How do you grip a protein surface where greasy aromatic rings sit among charged side chains and backbone groups that can hydrogen-bond? That was the problem facing a nanobody at a site, built mostly from strands, on an (S)-ureidoglycine aminohydrolase cupin domain-containing protein.

Here was the target: MVKFDKKKPTQEELTKLGVKEWGTWTKEVSEFPWEYDSKETFYVLEGEAEIASEGETISFGPGDLVTCYSGLKCTWNVKKPIKKHYRFGD

And here was the starting nanobody: QVQLVESGGGLVQPGGSLRLSCVDSRSLDNLLIANWYRQAPGKERELVAALYKFGYTNYADSVKGRFTISRDNAKNTVYLQMRDLKPEDTAVYYCNLEYRNRRGDSPWGQGTQVTVSS

Modelled complex:
Amino acid sequence: MVKFDKKKPTQEELTKLGVKEWGTWTKEVSEFPWEYDSKETFYVLEGEAEIASEGETISFGPGDLVTCYSGLKCTWNVKKPIKKHYRFGD
Amino acid sequence: QVQLVESGGGLVQPGGSLRLSCVDSRSLDNLLIANWYRQAPGKERELVAALYKFGYTNYADSVKGRFTISRDNAKNTVYLQMRDLKPEDTAVYYCNLEYRNRRGDSPWGQGTQVTVSS
Repeated sequence: MVKFDKKKPTQEELTKLGVKEWGTWTKEVSEFPWEYDSKETFYVLEGEAEIASEGETISFGPGDLVTCYSGLKCTWNVKKPIKKHYRFGD
Repeated sequence: QVQLVESGGGLVQPGGSLRLSCVDSRSLDNLLIANWYRQAPGKERELVAALYKFGYTNYADSVKGRFTISRDNAKNTVYLQMRDLKPEDTAVYYCNLEYRNRRGDSPWGQGTQVTVSS
């Protein structure tokens, strides 16, 4: 069961998703637990962070499109102040 | 515009207590993270306390054990209970509420002044 994934999207994919119309989130260097009760898709603009769950970790930075699925329980570790577009739900 | 209002500040003696309130016109049902920041004259704004959905809290080391962040969804209010106040807690305190699927940036409120002085 896939809990999260990451890819480098094309500009065409970003346009079709409407990423520029999504919300914007920023976060300083920090570490915190998080639980997803709905899917989040986010596109990283600045910074660097990782998400760890049950022995698996993904790291991401500018240009990454990340999906975290409903049911994911994880720890966020923001390594460099991050800025992202994000959307919850389908 | 967002209708976020901080209140509850004032002048207090060292060792005193204050409870700050952050009232928002929006329901807290979609709130992901509630934050309190403060900014003293000549200093950068700093995170003081955060309340994450599912109950996790985080505090700056300088306020641990003295400050408590909480929320009352029925009143659309987030609180910062401050106890054992010290002169170094003197600052303007700002509330910042992060909601699911918000559009655009969330503006800062005007803040509420806390002054700890004899």

Every structure and binding change I'll describe was computed, and none was measured. Numbering runs sequentially along each chain, without an antibody scheme.

At the start, the binder's CDR1 and CDR2 loops gathered around target W34, while CDR3 reached from target T24 and W25 across to D37, Y86 and F88. Each design made substitutions in the best binder so far, which I'll call the baseline.

## Design 1

We began with Y to W at position 52, F to N at 54, Y to G at 56 and R to F at 102. My read of the prediction: probably a large loss in affinity.

The three original CDR2 rings had covered target F32 through E35, and binder R102 had hydrogen-bonded to target T24 and Y86. The variant couldn't be placed reliably, so lost aromatic packing was only a plausible explanation.

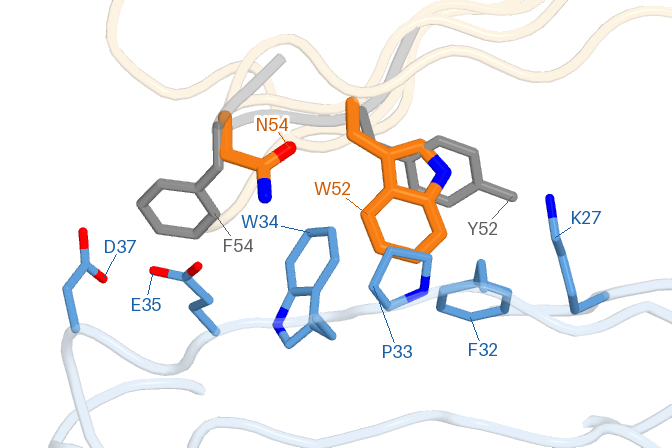
Y to W at 52 and F to N at 54 overlaid on the earlier pose, with old side chains gray, new ones orange, and target residues including K27, F32 and W34 blue. Only one of the repeated predictions is pictured each time, with dashes for its possible hydrogen bonds; the description keeps to bonds found in a majority of the models.

## Design 2

Following N to E at position 58, the complex showed greatly improved predicted binding.

This CDR2 asparagine had made no lasting contact, whereas glutamate formed a salt bridge with target K27. That charge pairing likely drove the gain, although other contacts shifted too: binder G104 gained a backbone hydrogen bond with target T24, and binder E98 traded its hydrogen bond to target W25 for packing. This became the baseline.

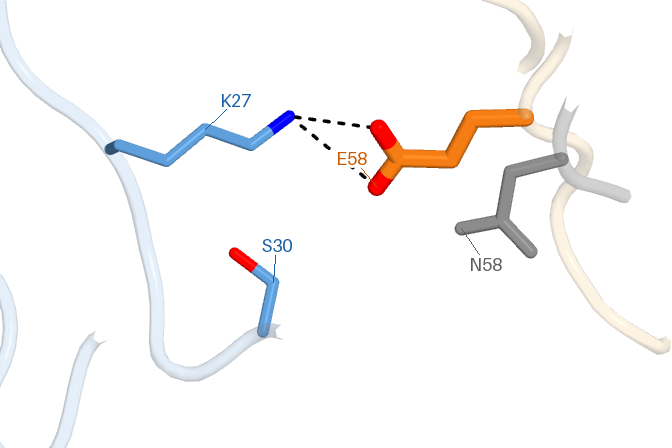
N to E at 58, with target K27 and S30.

## Design 3

For the variant with Y to D at position 99 and R to Q at 102, computed binding strength grew.

Both CDR3 positions kept backbone hydrogen bonds, 99 with target Y86 and 102 with target G23, though 102 lost its bond to target T24. Binder K53 regained packing on target W34, while binder N101 let go of target F88. These contacts didn't clearly explain the gain. Both substitutions were carried forward.

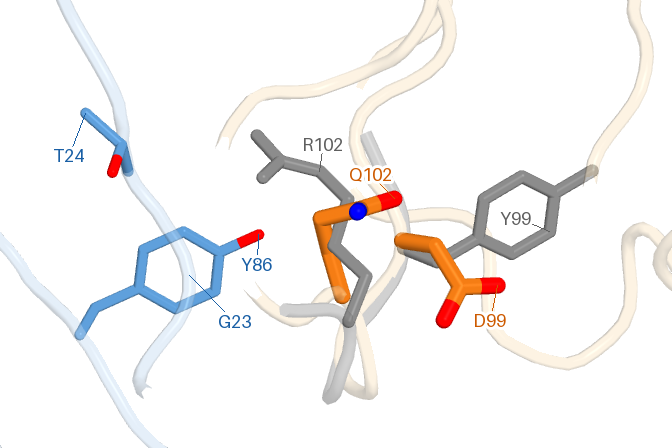
R to Q at 102 and Y to D at 99, with target G23, T24 and Y86.

## Design 4

So here was the deal with Y to F at position 52, Y to A at 56, R to L at 103 and G to R at 104: the design was predicted to bind far worse.

The binder's tyrosines had both rested against target F32, and its G104 had paired backbone to backbone with target W22 and T24. Either patch could have suffered, but no trustworthy structure emerged to show which.

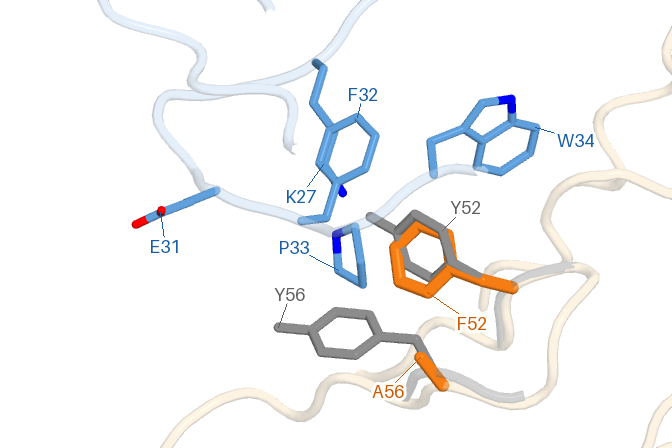
Y to F at 52 and Y to A at 56 overlaid on the earlier pose, with target K27, F32, P33 and W34.

## Design 5

My read on Y to F at position 52 with D to S at 105: probably a large loss in modelled affinity.

Phenylalanine lacks the hydroxyl with which binder Y52 could hydrogen-bond to target K27, and binder D105 had bonded to target T24. Losing those polar links may have mattered, though the new arrangement was uncertain.

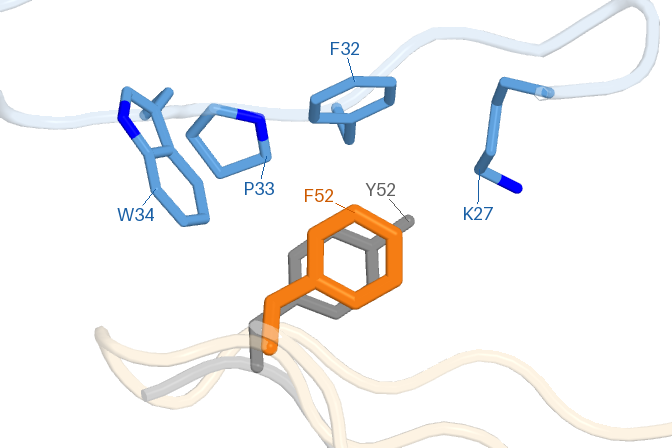
Y to F at 52, with target K27, F32, P33 and W34.

## Design 6

Following Y to D at position 52 and R to Y at 100, predicted binding was severely impaired.

Aspartate removed a ring from beside target F32 and W34, and tyrosine couldn't reproduce the salt bridge from binder R100 to target D37. Without a dependable pose, both remained suspects.

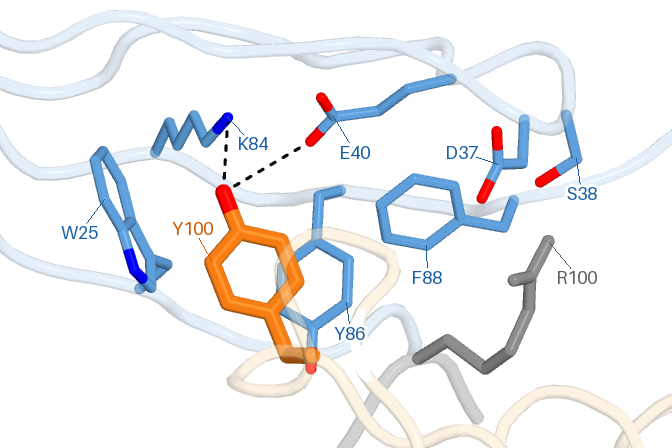
R to Y at 100, with target residues including D37, S38 and F88.

## Design 7

With Y to D at position 52, F to I at 54, E to T at 58 and G to S at 104, expected binding strength shrank sharply.

Binder Y52 and E58 had both held target K27, and this design replaced them together. That was a likely cost, but the new contacts couldn't be established.

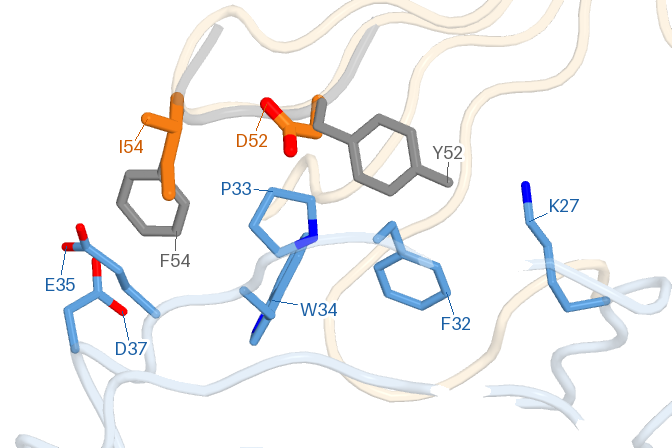
Y to D at 52 and F to I at 54 overlaid on the earlier pose, with target K27, F32, W34 and E35.

## Design 8

Now take L to F at position 32, Y to G at 52, D to L at 99 and R to V at 100: this design was predicted to bind much worse.

Binder L32, in CDR1, had touched target W34 and F88, rings also contacted by binder Y52 and R100, respectively. Reshaping all three perhaps spoiled the fit, although no convincing complex was found.

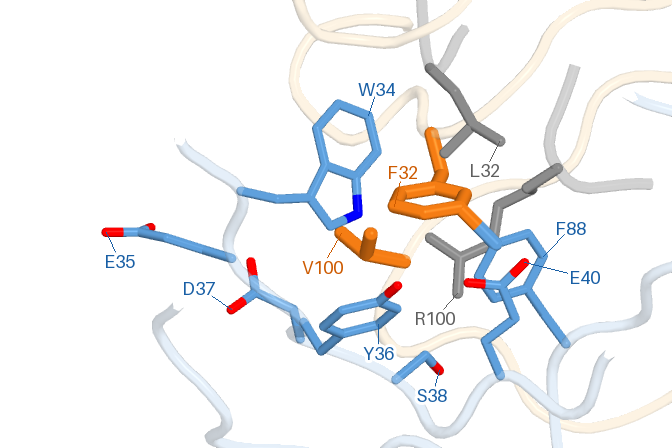
L to F at 32 and R to V at 100, with target residues including W34, D37 and F88.

## Design 9

My read on R to E at position 100 alone: probably a large drop in computed affinity.

Arginine had paired with target D37, hydrogen-bonded to target S38 and leaned on target F88. In this baseline, an acid near D37 may have been unfavorable, but the variant's position was too uncertain to check that.

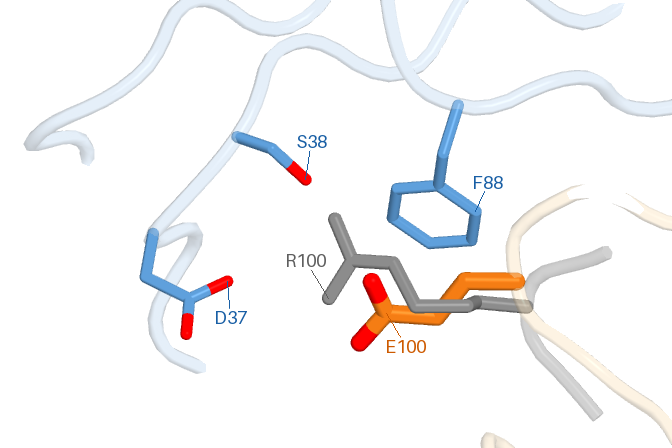
R to E at 100, with target D37, S38 and F88.

## Design 10

Following D to N at position 99, R to A at 100, R to V at 103 and S to G at 106, the modelled complex showed much weaker binding.

Binder A100 still touched target F88 but lost the links to D37 and S38. Binder N99 no longer bonded to target Y86, nor binder D105 to target T24. CDR3 seemed to have loosened at several points.

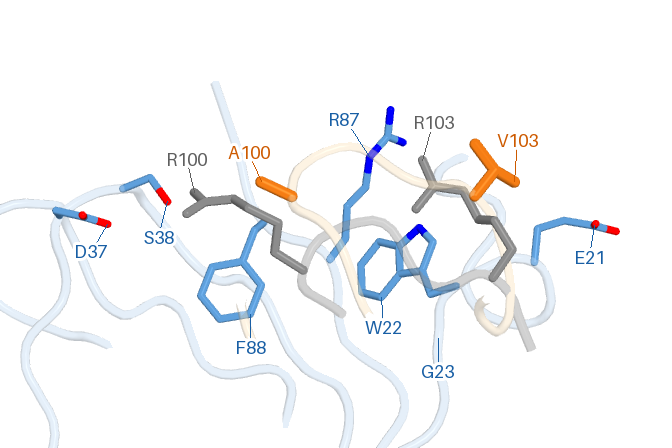
R to A at 100 and R to V at 103, with target residues including E21, D37, S38 and F88.

## Design 11

For S to D at position 106, predicted binding strength fell steeply.

Serine had only grazed target T24, and aspartate made no persistent contact. Elsewhere, binder I33 and E98 stopped packing against target W25, although E98 gained a hydrogen bond to it. I'd infer an indirect cost from uncovering that ring.

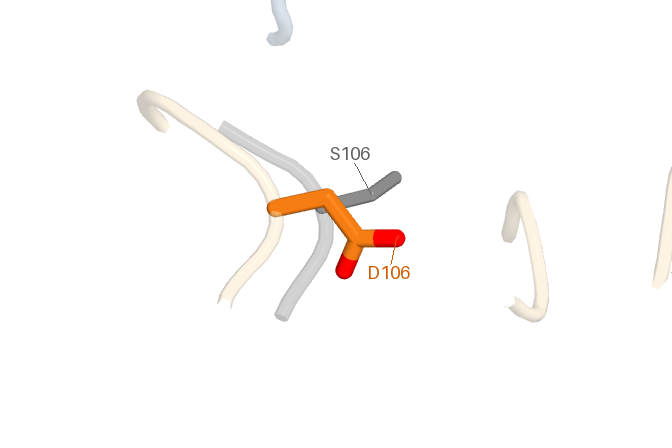
S to D at 106, with no target residue close enough to draw.

## Design 12

Here was the deal with G to R at position 104: it was expected to bind far worse.

Glycine had made backbone hydrogen bonds with target W22 and T24, while arginine merely brushed target E21 through T24. With no side chain, glycine can approach closely and bend in unusual ways, which probably allowed that pairing.

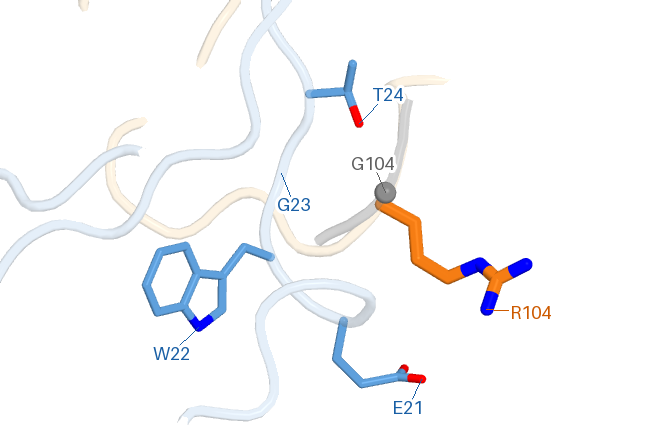
G to R at 104, with target E21, W22, G23 and T24.

## Design 13

My read on D to S at position 29, E to D at 58, Q to S at 102 and D to E at 105: probably a large loss in predicted affinity.

Binder D29 had no regular partner, while the other three had engaged target K27, G23 and T24, respectively. A shorter acid at 58 might have struggled to reach the lysine, but the geometry stayed unresolved.

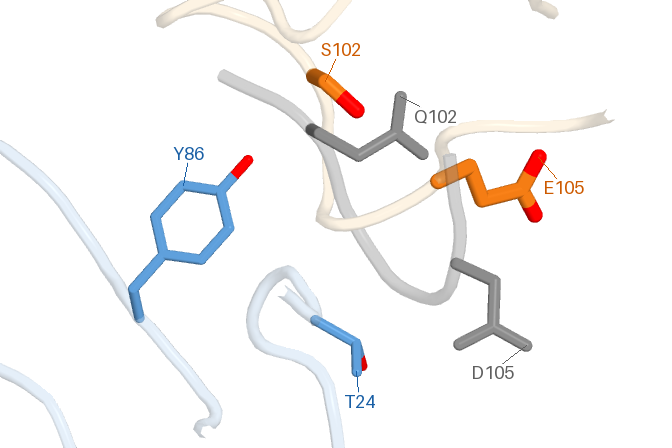
D to E at 105 and Q to S at 102 overlaid on the earlier pose, with target T24 and Y86.

## Design 14

Following F to H at position 54, Y to L at 56, D to V at 99 and R to T at 103, computed binding was badly impaired.

Binder F54 had lain against target E35, and binder Y56 against target F32 and P33. Poorer CDR2 packing was one possibility, with no reliable structure to confirm it.

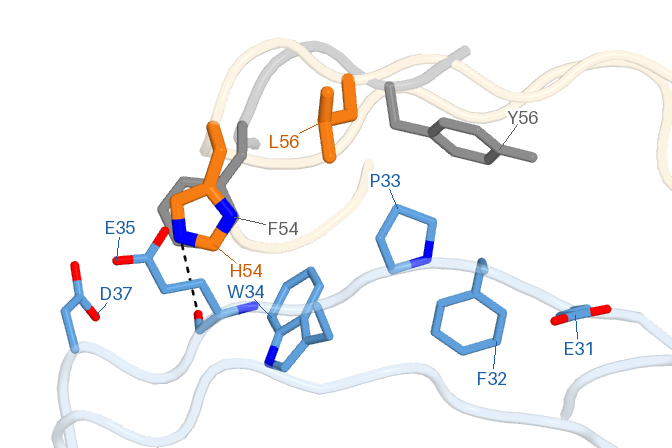
F to H at 54 and Y to L at 56, with target residues including F32, P33 and E35.

## Design 15

With E to D at position 98, R to E at 100, R to T at 103 and D to E at 105, predicted binding strength grew.

Binder D98 both packed against target W25 and hydrogen-bonded to it, where glutamate had only packed. Binder E100 gave up the salt bridge to target D37 but kept contact with S38 and F88. Binder E105 packed against target T24 in place of a hydrogen bond, and T103 stayed peripheral. Binder L32 and Q102 added packing on target Y86 and G23, respectively.

Notice that R to E at 100 had fared very badly alone. Its companions apparently let the loop accommodate it, though none could be credited individually. All four entered the baseline.

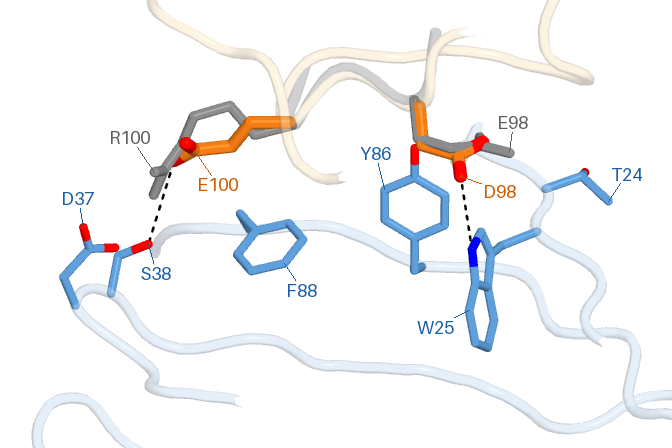
R to E at 100 and E to D at 98, with target residues including W25, D37, S38 and F88.

## Design 16

So, I to T at position 33 with Y to F at 56: this design was predicted to bind worse.

Phenylalanine preserved the packing against target F32 and P33. In CDR1, isoleucine had nestled against target W25 and W34, but the smaller, more polar threonine only skimmed W25. That made position 33 the likelier cause, though it wasn't tested alone.

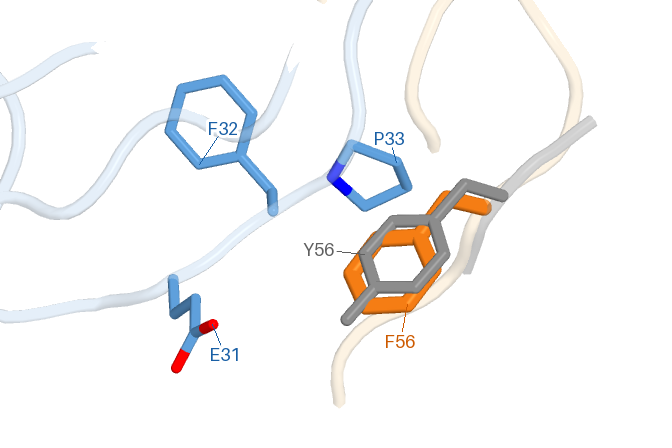
Y to F at 56, with target E31, F32 and P33.

## Design 17

My read on I to V at position 33, Y to W at 52, E to G at 100 and T to N at 103: probably a large loss in modelled affinity.

Between them, binder I33, Y52 and E100 had covered target W25, F32, W34 and F88. Resizing all three may have disrupted that packing, but no credible pose was available.

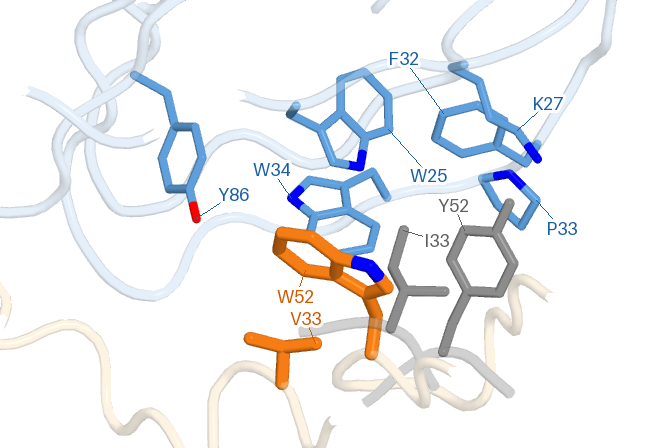
Y to W at 52 and I to V at 33, with target residues including W25, K27, F32 and W34.

## What the predictions favored

The best overall was design 15, predicted to bind far better than the start. It carried N to E at position 58, E to D at 98, Y to D at 99, R to E at 100, R to Q at 102, R to T at 103 and D to E at 105, and its interface was modelled with confidence.

Here was its sequence: QVQLVESGGGLVQPGGSLRLSCVDSRSLDNLLIANWYRQAPGKERELVAALYKFGYTEYADSVKGRFTISRDNAKNTVYLQMRDLKPEDTAVYYCNLDDENQTGESPWGQGTQVTVSS

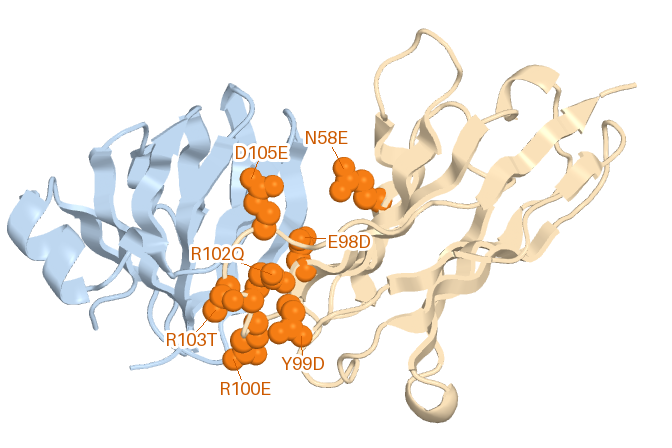
The whole final complex, with the target pale blue, the binder pale orange and side chains that differ from the start as orange spheres.

So what did this target want? The predictions favored hydrophobic cover for its rings: aliphatic side chains at binder positions 32 and 33, and aromatics at 52, 54 and 56 along target F32 to W34. They also favored glutamate at binder position 58 opposite target K27, the one gain traced to a single substitution.

In CDR3, they favored backbone hydrogen bonds from binder positions 99, 102 and 104, with glycine at 104. The best design also had a short acid at 98 against target W25, and a long polar side chain at 100 reaching target S38 and F88. Arginine served there, and glutamate did so only alongside other loop substitutions.

The predictions argued against a bulky residue at binder position 104, aspartate at 106, reversing the charge at 100 on its own and, more tentatively, a small polar residue at 33. I'd also keep binder Y52: every design that replaced it was predicted to bind far worse, although each changed something else as well.